# Reshaping a minibinder for hydrogenase 2 maturation endopeptidase

The target, bacterial hydrogenase 2 maturation endopeptidase: MNTLILGVGNLLLSDEAVGVRIVEGLERDYRFAPGIELLDGGTAGMELLEAMASRDHIILADAVRSGNPPGTVVTLKDEEIPTLFGRKISPHQLGLADVLSALHMTGESPKRLTLIGVEPESLEPRIGLTPVVAAAMGEATDRILTLLASVGAPATPLSEQEKAERAREGVWRNPL

The starting minibinder, 69 residues long: NRELRWYERVFEKLVRKKEAVADLIANGGGNGDDPDELARNRYTFPLLIRLIVLVRRRIERIRRRIAAQ

The site is mostly helical. One stretch of the target presents Met46, Leu49 and Ala53 beside the acidic Glu47 and Glu50, while another presents Asp98, Ser101, Ala102, Met105 and Thr106. Two binder helices lie across them.

Each candidate modifies the parent sequence, meaning the best design so far. All structures and binding effects here are computed, not measured.

## Candidate 1: Arg9Tyr and Lys13Arg

Together, Arg9Tyr and Lys13Arg make predicted binding much weaker. On the binder's first helix, Arg9 has no lasting contact with the target, while Lys13 rests against target Thr106. The variant cannot be placed reliably on the target, and neither substitution can be blamed alone.

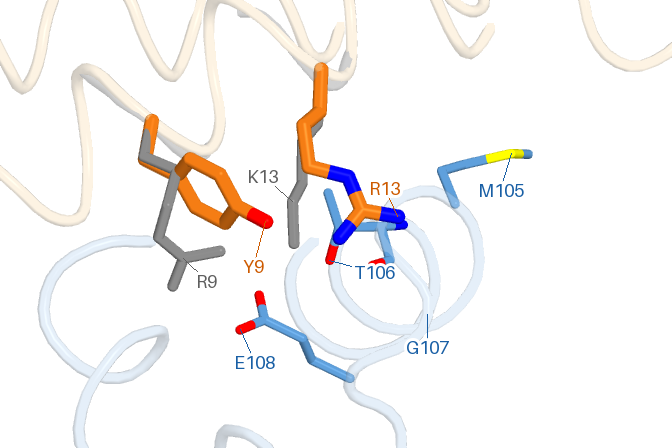
Arg9Tyr and Lys13Arg overlaid on the parent's pose near target Thr106 and Glu108, with old side chains gray, new ones orange and target residues blue. Dashes in these pictures mark polar contacts in a single prediction; the text goes by what most predictions agree on, which may be fewer bonds.

## Candidate 2: Glu3Arg and Leu48Arg

Against the target, Glu3Arg with Leu48Arg is predicted to make a far worse binder. Binder Glu3 sits near the like-charged target Glu50, and Leu48, on the second helix, touches target Met105. No dependable binding arrangement emerges. Putting a charge against methionine may cost more than relieving the repulsion gains.

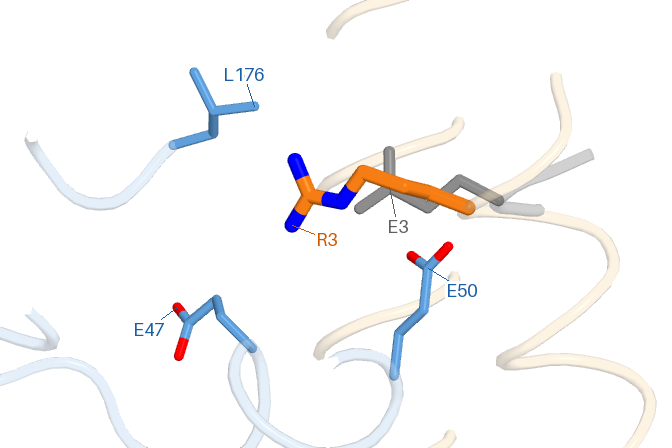
Glu3Arg beside target Glu47 and Glu50.

## Candidate 3: Trp6Phe

For the Trp6Phe variant, predicted binding improves greatly. Both rings reach from the first helix to target Leu49, Glu50 and Ala53, so the contacts alone do not explain the gain. The smaller ring may fit this patch more comfortably. Trp6Phe enters the parent sequence.

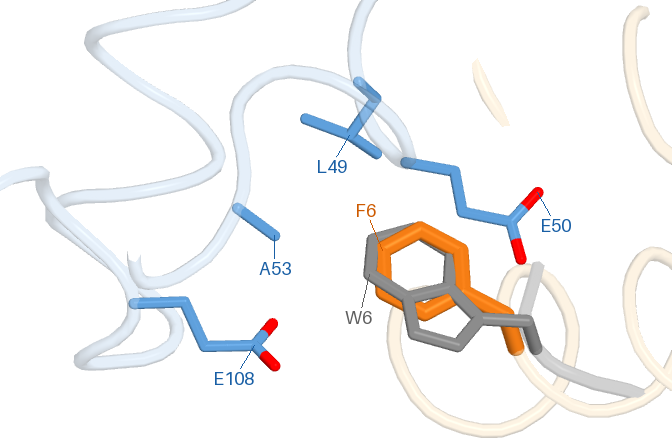
Trp6Phe with target Leu49, Glu50 and Ala53.

## Candidate 4: Lys13Arg and Leu51Asn

Lys13Arg plus Leu51Asn makes modelled binding much weaker. In the parent, Lys13 meets target Thr106, and Leu51 on the second helix nestles against target Asp98, Ser101 and Ala102. The variant has no convincing bound position. Polar asparagine may replace leucine's packing poorly, though Lys13Arg could also contribute.

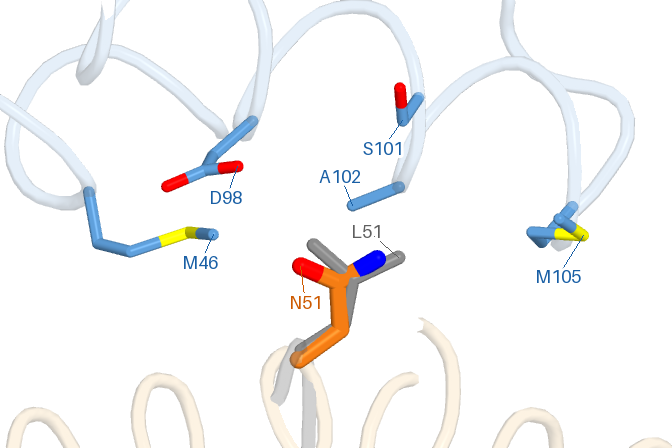
Leu51Asn overlaid on the parent's pose near target Asp98, Ser101 and Ala102.

## Candidate 5: Phe6Leu and Arg50Gln

Phe6Leu and Arg50Gln are expected to make a far worse binder. They remove the aromatic ring lying against target Leu49 and the positive charge that forms a salt bridge with target Asp98. Either loss could matter, and the resulting complex is too uncertain to show new contacts.

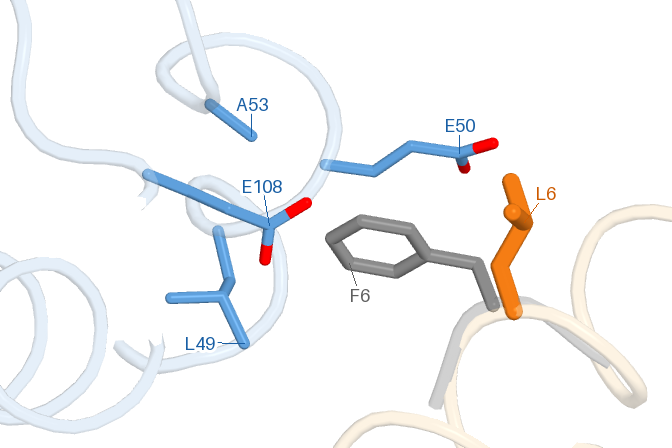
Phe6Leu superimposed on the parent's pose beside target Leu49, Glu50 and Ala53.

## Candidate 6: Tyr7His and Arg58Lys

For the variant with Tyr7His and Arg58Lys, computed binding deteriorates. Binder Tyr7 hydrogen-bonds to the backbone of target Met46 and Glu47 and leans on Met46 and Leu49, whereas histidine only grazes Leu49 and Glu50. Binder Lys58 keeps arginine's contact with target Glu47 and adds a salt bridge. That gain apparently fails to offset what the shorter ring loses.

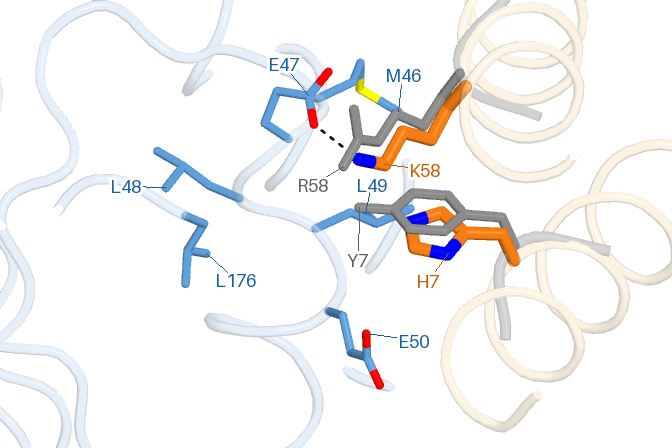
Tyr7His and Arg58Lys with target Met46, Glu47, Leu49 and Glu50.

## Candidate 7: Leu14Arg

Leu14Arg makes predicted binding much weaker. Leu14, on the first helix, covers target Met105 and Thr106, and with arginine there the binder finds no reliable placement. This lone substitution suggests that the patch needs nonpolar packing and tolerates a long, charged side chain poorly.

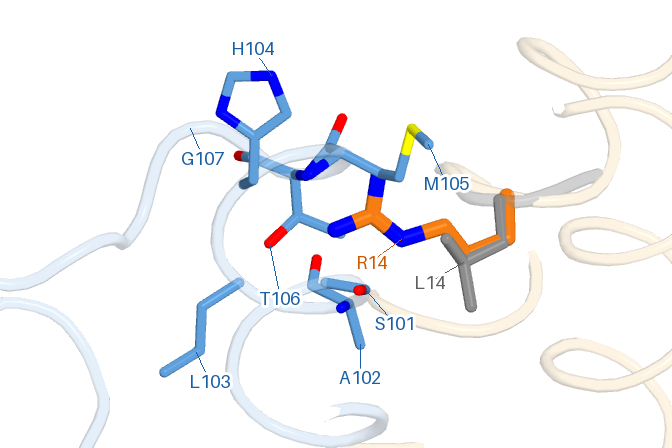
Leu14Arg overlaid on the parent's pose near target Met105 and Thr106.

## Candidate 8: Val10Ser and Arg58Gln

Against the target, Val10Ser with Arg58Gln is predicted to make a better binder. Binder Val10 presses on target Leu49, while the smaller, polar serine just brushes Leu49, Thr106 and the loop residue Glu108. Binder Gln58 retains the contact with target Glu47 and also reaches Met46.

Elsewhere, binder Tyr7 gains a hydrogen bond to the backbone of target Glu50, and Lys13 gains a salt bridge with target Glu108. The interface may have settled a little differently, but the credit cannot be divided. Both substitutions join the parent sequence.

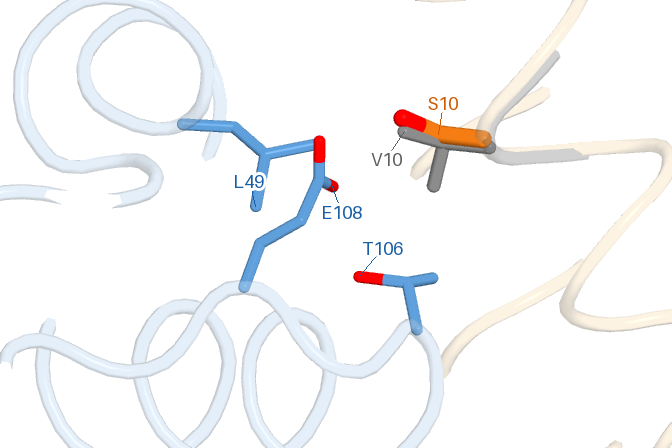
Val10Ser among target Leu49, Thr106 and Glu108.

## Candidate 9: Phe6Tyr and Pro46Val

With Phe6Tyr and Pro46Val, modelled binding improves. Tyrosine preserves the ring's contacts with target Leu49, Glu50 and Ala53, and adds packing and a hydrogen bond to Glu108, which loses its salt bridge to binder Lys13.

At binder position 46, neither residue makes steady contact with the target, though replacing proline may stabilize the second helix. Either substitution could account for the gain, and both are carried forward.

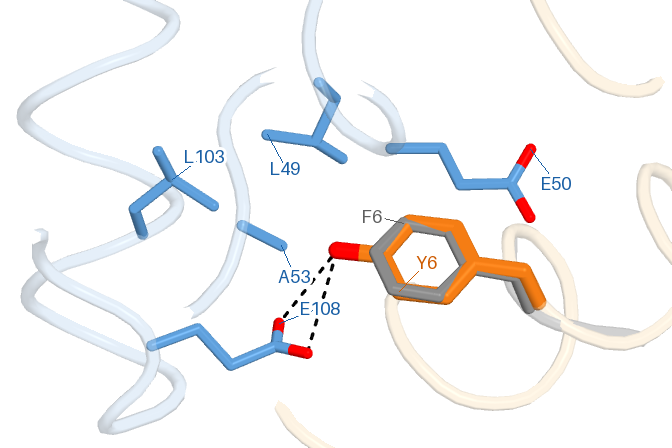
Phe6Tyr with target Leu49, Glu50, Ala53 and Glu108.

## Candidate 10: Gly30Lys and Arg50His

Gly30Lys and Arg50His make computed binding much weaker. Binder His50 touches and hydrogen-bonds to target Asp98, but arginine's salt bridge is gone, and a mostly neutral histidine is plausibly a poorer partner for an acid. Binder position 30 lies in a loop with no persistent target contact before or after, although losing glycine's flexibility could matter too.

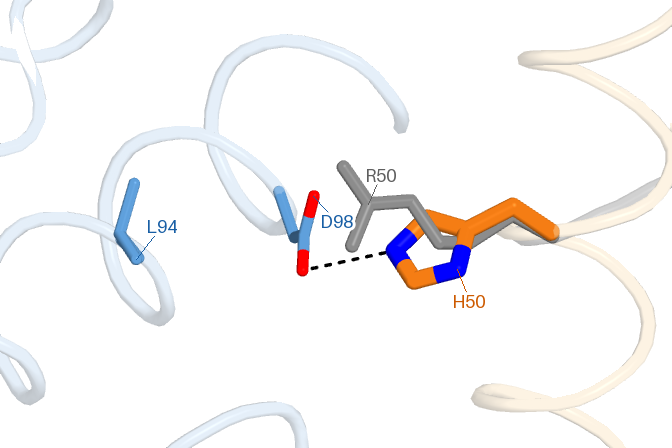
Arg50His beside target Leu94 and Asp98.

## Candidate 11: Lys13Glu

Lys13Glu is expected to make a far worse binder. Lysine lies against target Thr106, while the glutamate variant yields no trustworthy complex. Repulsion from nearby target Glu108 is possible. Charge may not be the whole story, since both Lys13Arg candidates also fare badly, albeit alongside other substitutions.

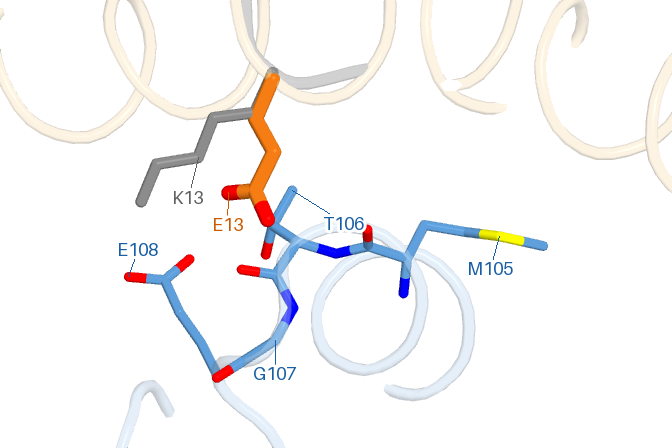
Lys13Glu superimposed on the parent's pose near target Thr106 and Glu108.

## Candidate 12: Glu3Asp and Leu51Asn

For the variant carrying Glu3Asp and Leu51Asn, predicted binding deteriorates sharply. Aspartate keeps the negative charge at a position close to target Glu50, while asparagine replaces the leucine seated on target Asp98, Ser101 and Ala102. The binder's placement is again unresolved. A repeat loss with a different partner points toward Leu51Asn without isolating it.

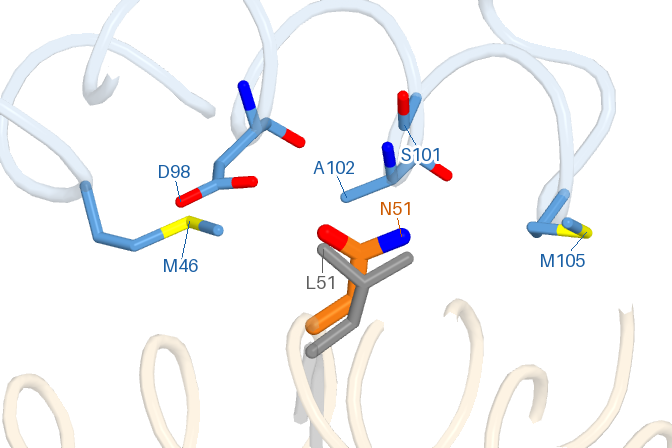
Leu51Asn overlaid on the parent's pose beside target Asp98, Ser101 and Ala102.

## Candidate 13: Glu3Asn and Leu54His

Glu3Asn with Leu54His makes modelled binding much weaker. Asparagine removes the like charge near target Glu50, and histidine puts a polar ring where the second helix meets target Met46 and Asp98. Disrupted packing there seems the likelier cause, but there is no reliable structure to confirm it.

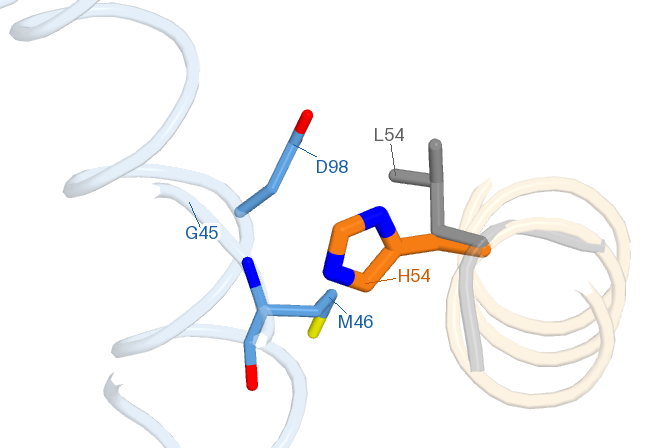
Leu54His superimposed on the parent's pose near target Met46 and Asp98.

## Candidate 14: Arg2Ala and Leu54Ile

Against the target, Arg2Ala and Leu54Ile are predicted to make a far worse binder. In the current parent, Arg2 forms a salt bridge with target Glu50, which alanine hardly reaches. Binder Ile54 keeps leucine's contacts with target Met46 and Asp98. Meanwhile, binder Tyr6 loses its packing against target Ala53, as does Tyr7 against Glu50. The missing salt bridge may loosen the first helix, though isoleucine's different branching could also shift the fit.

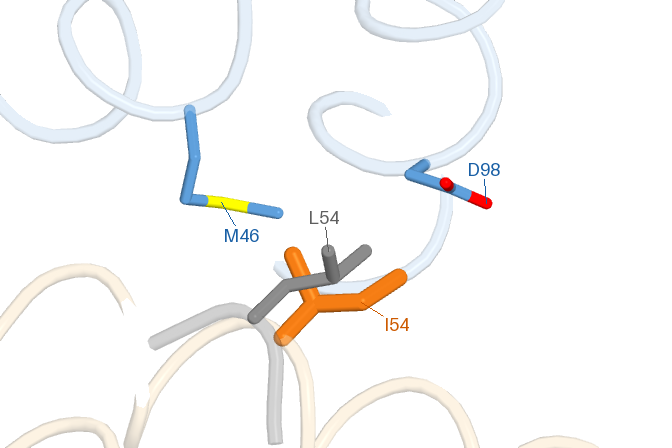
Leu54Ile with target Met46 and Asp98.

## Candidate 15: Arg2Lys and Tyr7Arg

With Arg2Lys and Tyr7Arg, computed binding deteriorates greatly. Binder Lys2 only skims target Glu50, losing the salt bridge despite its charge. Arg7 forms its own bridge to Glu50, but gives up tyrosine's packing and keeps only the backbone hydrogen bond to target Glu47. Binder Val55 also loses contact with target Met46, and Glu3 is no longer close to Glu50. Favorable charges seem unable to replace the ring's fit, though the effects are not separated.

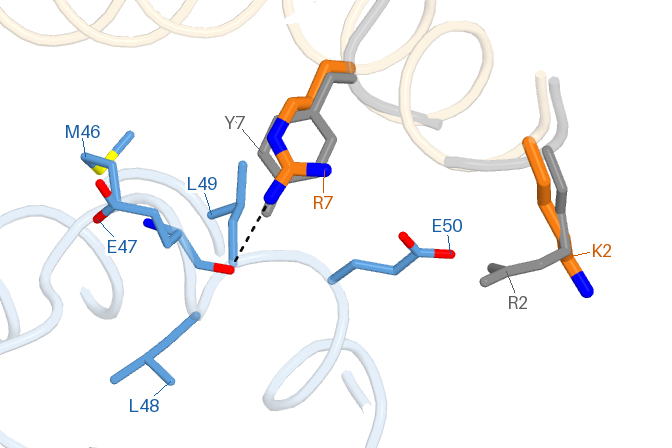
Arg2Lys and Tyr7Arg beside target Met46, Glu47, Leu49 and Glu50.

## The resulting design and its interface

The best design overall is candidate 9, which differs from the start by Trp6Tyr, Val10Ser, Pro46Val and Arg58Gln. It is predicted to bind far better, with a confidently modelled interface.

Its sequence: NRELRYYERSFEKLVRKKEAVADLIANGGGNGDDPDELARNRYTFVLLIRLIVLVRRQIERIRRRIAAQ

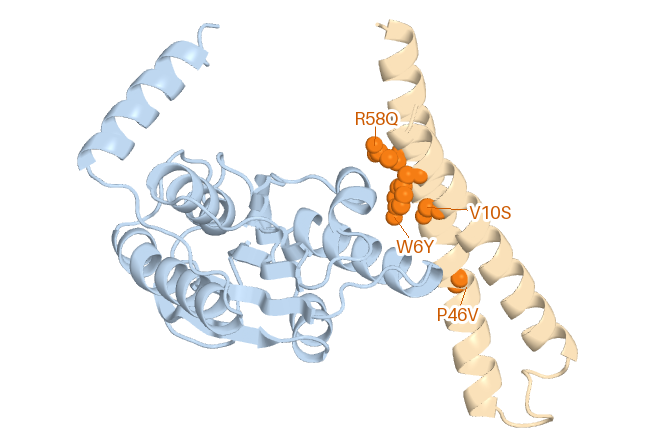
The final complex, with the target pale blue, the binder pale orange and side chains that differ from the start as orange spheres.

On the binder's first helix, the predictions favor a six-membered aromatic ring at position 6, over target Leu49 and Ala53, and a tyrosine at position 7 that hydrogen-bonds to the target backbone. They also favor Lys13 against target Thr106 and nonpolar Leu14 over Met105 and Thr106. Single substitutions make the evidence clearest at positions 6, 13 and 14.

Paired substitutions suggest keeping leucines at binder positions 48, 51 and 54, and arginines at 2 and 50 to pair with target Glu50 and Asp98. Small, polar Ser10, neutral Gln58 and Val46 in place of proline are favored only as parts of pairs. The predictions disfavor charged or polar replacements for the interface leucines, an acid at position 13, and new salt bridges that come at the expense of Tyr7.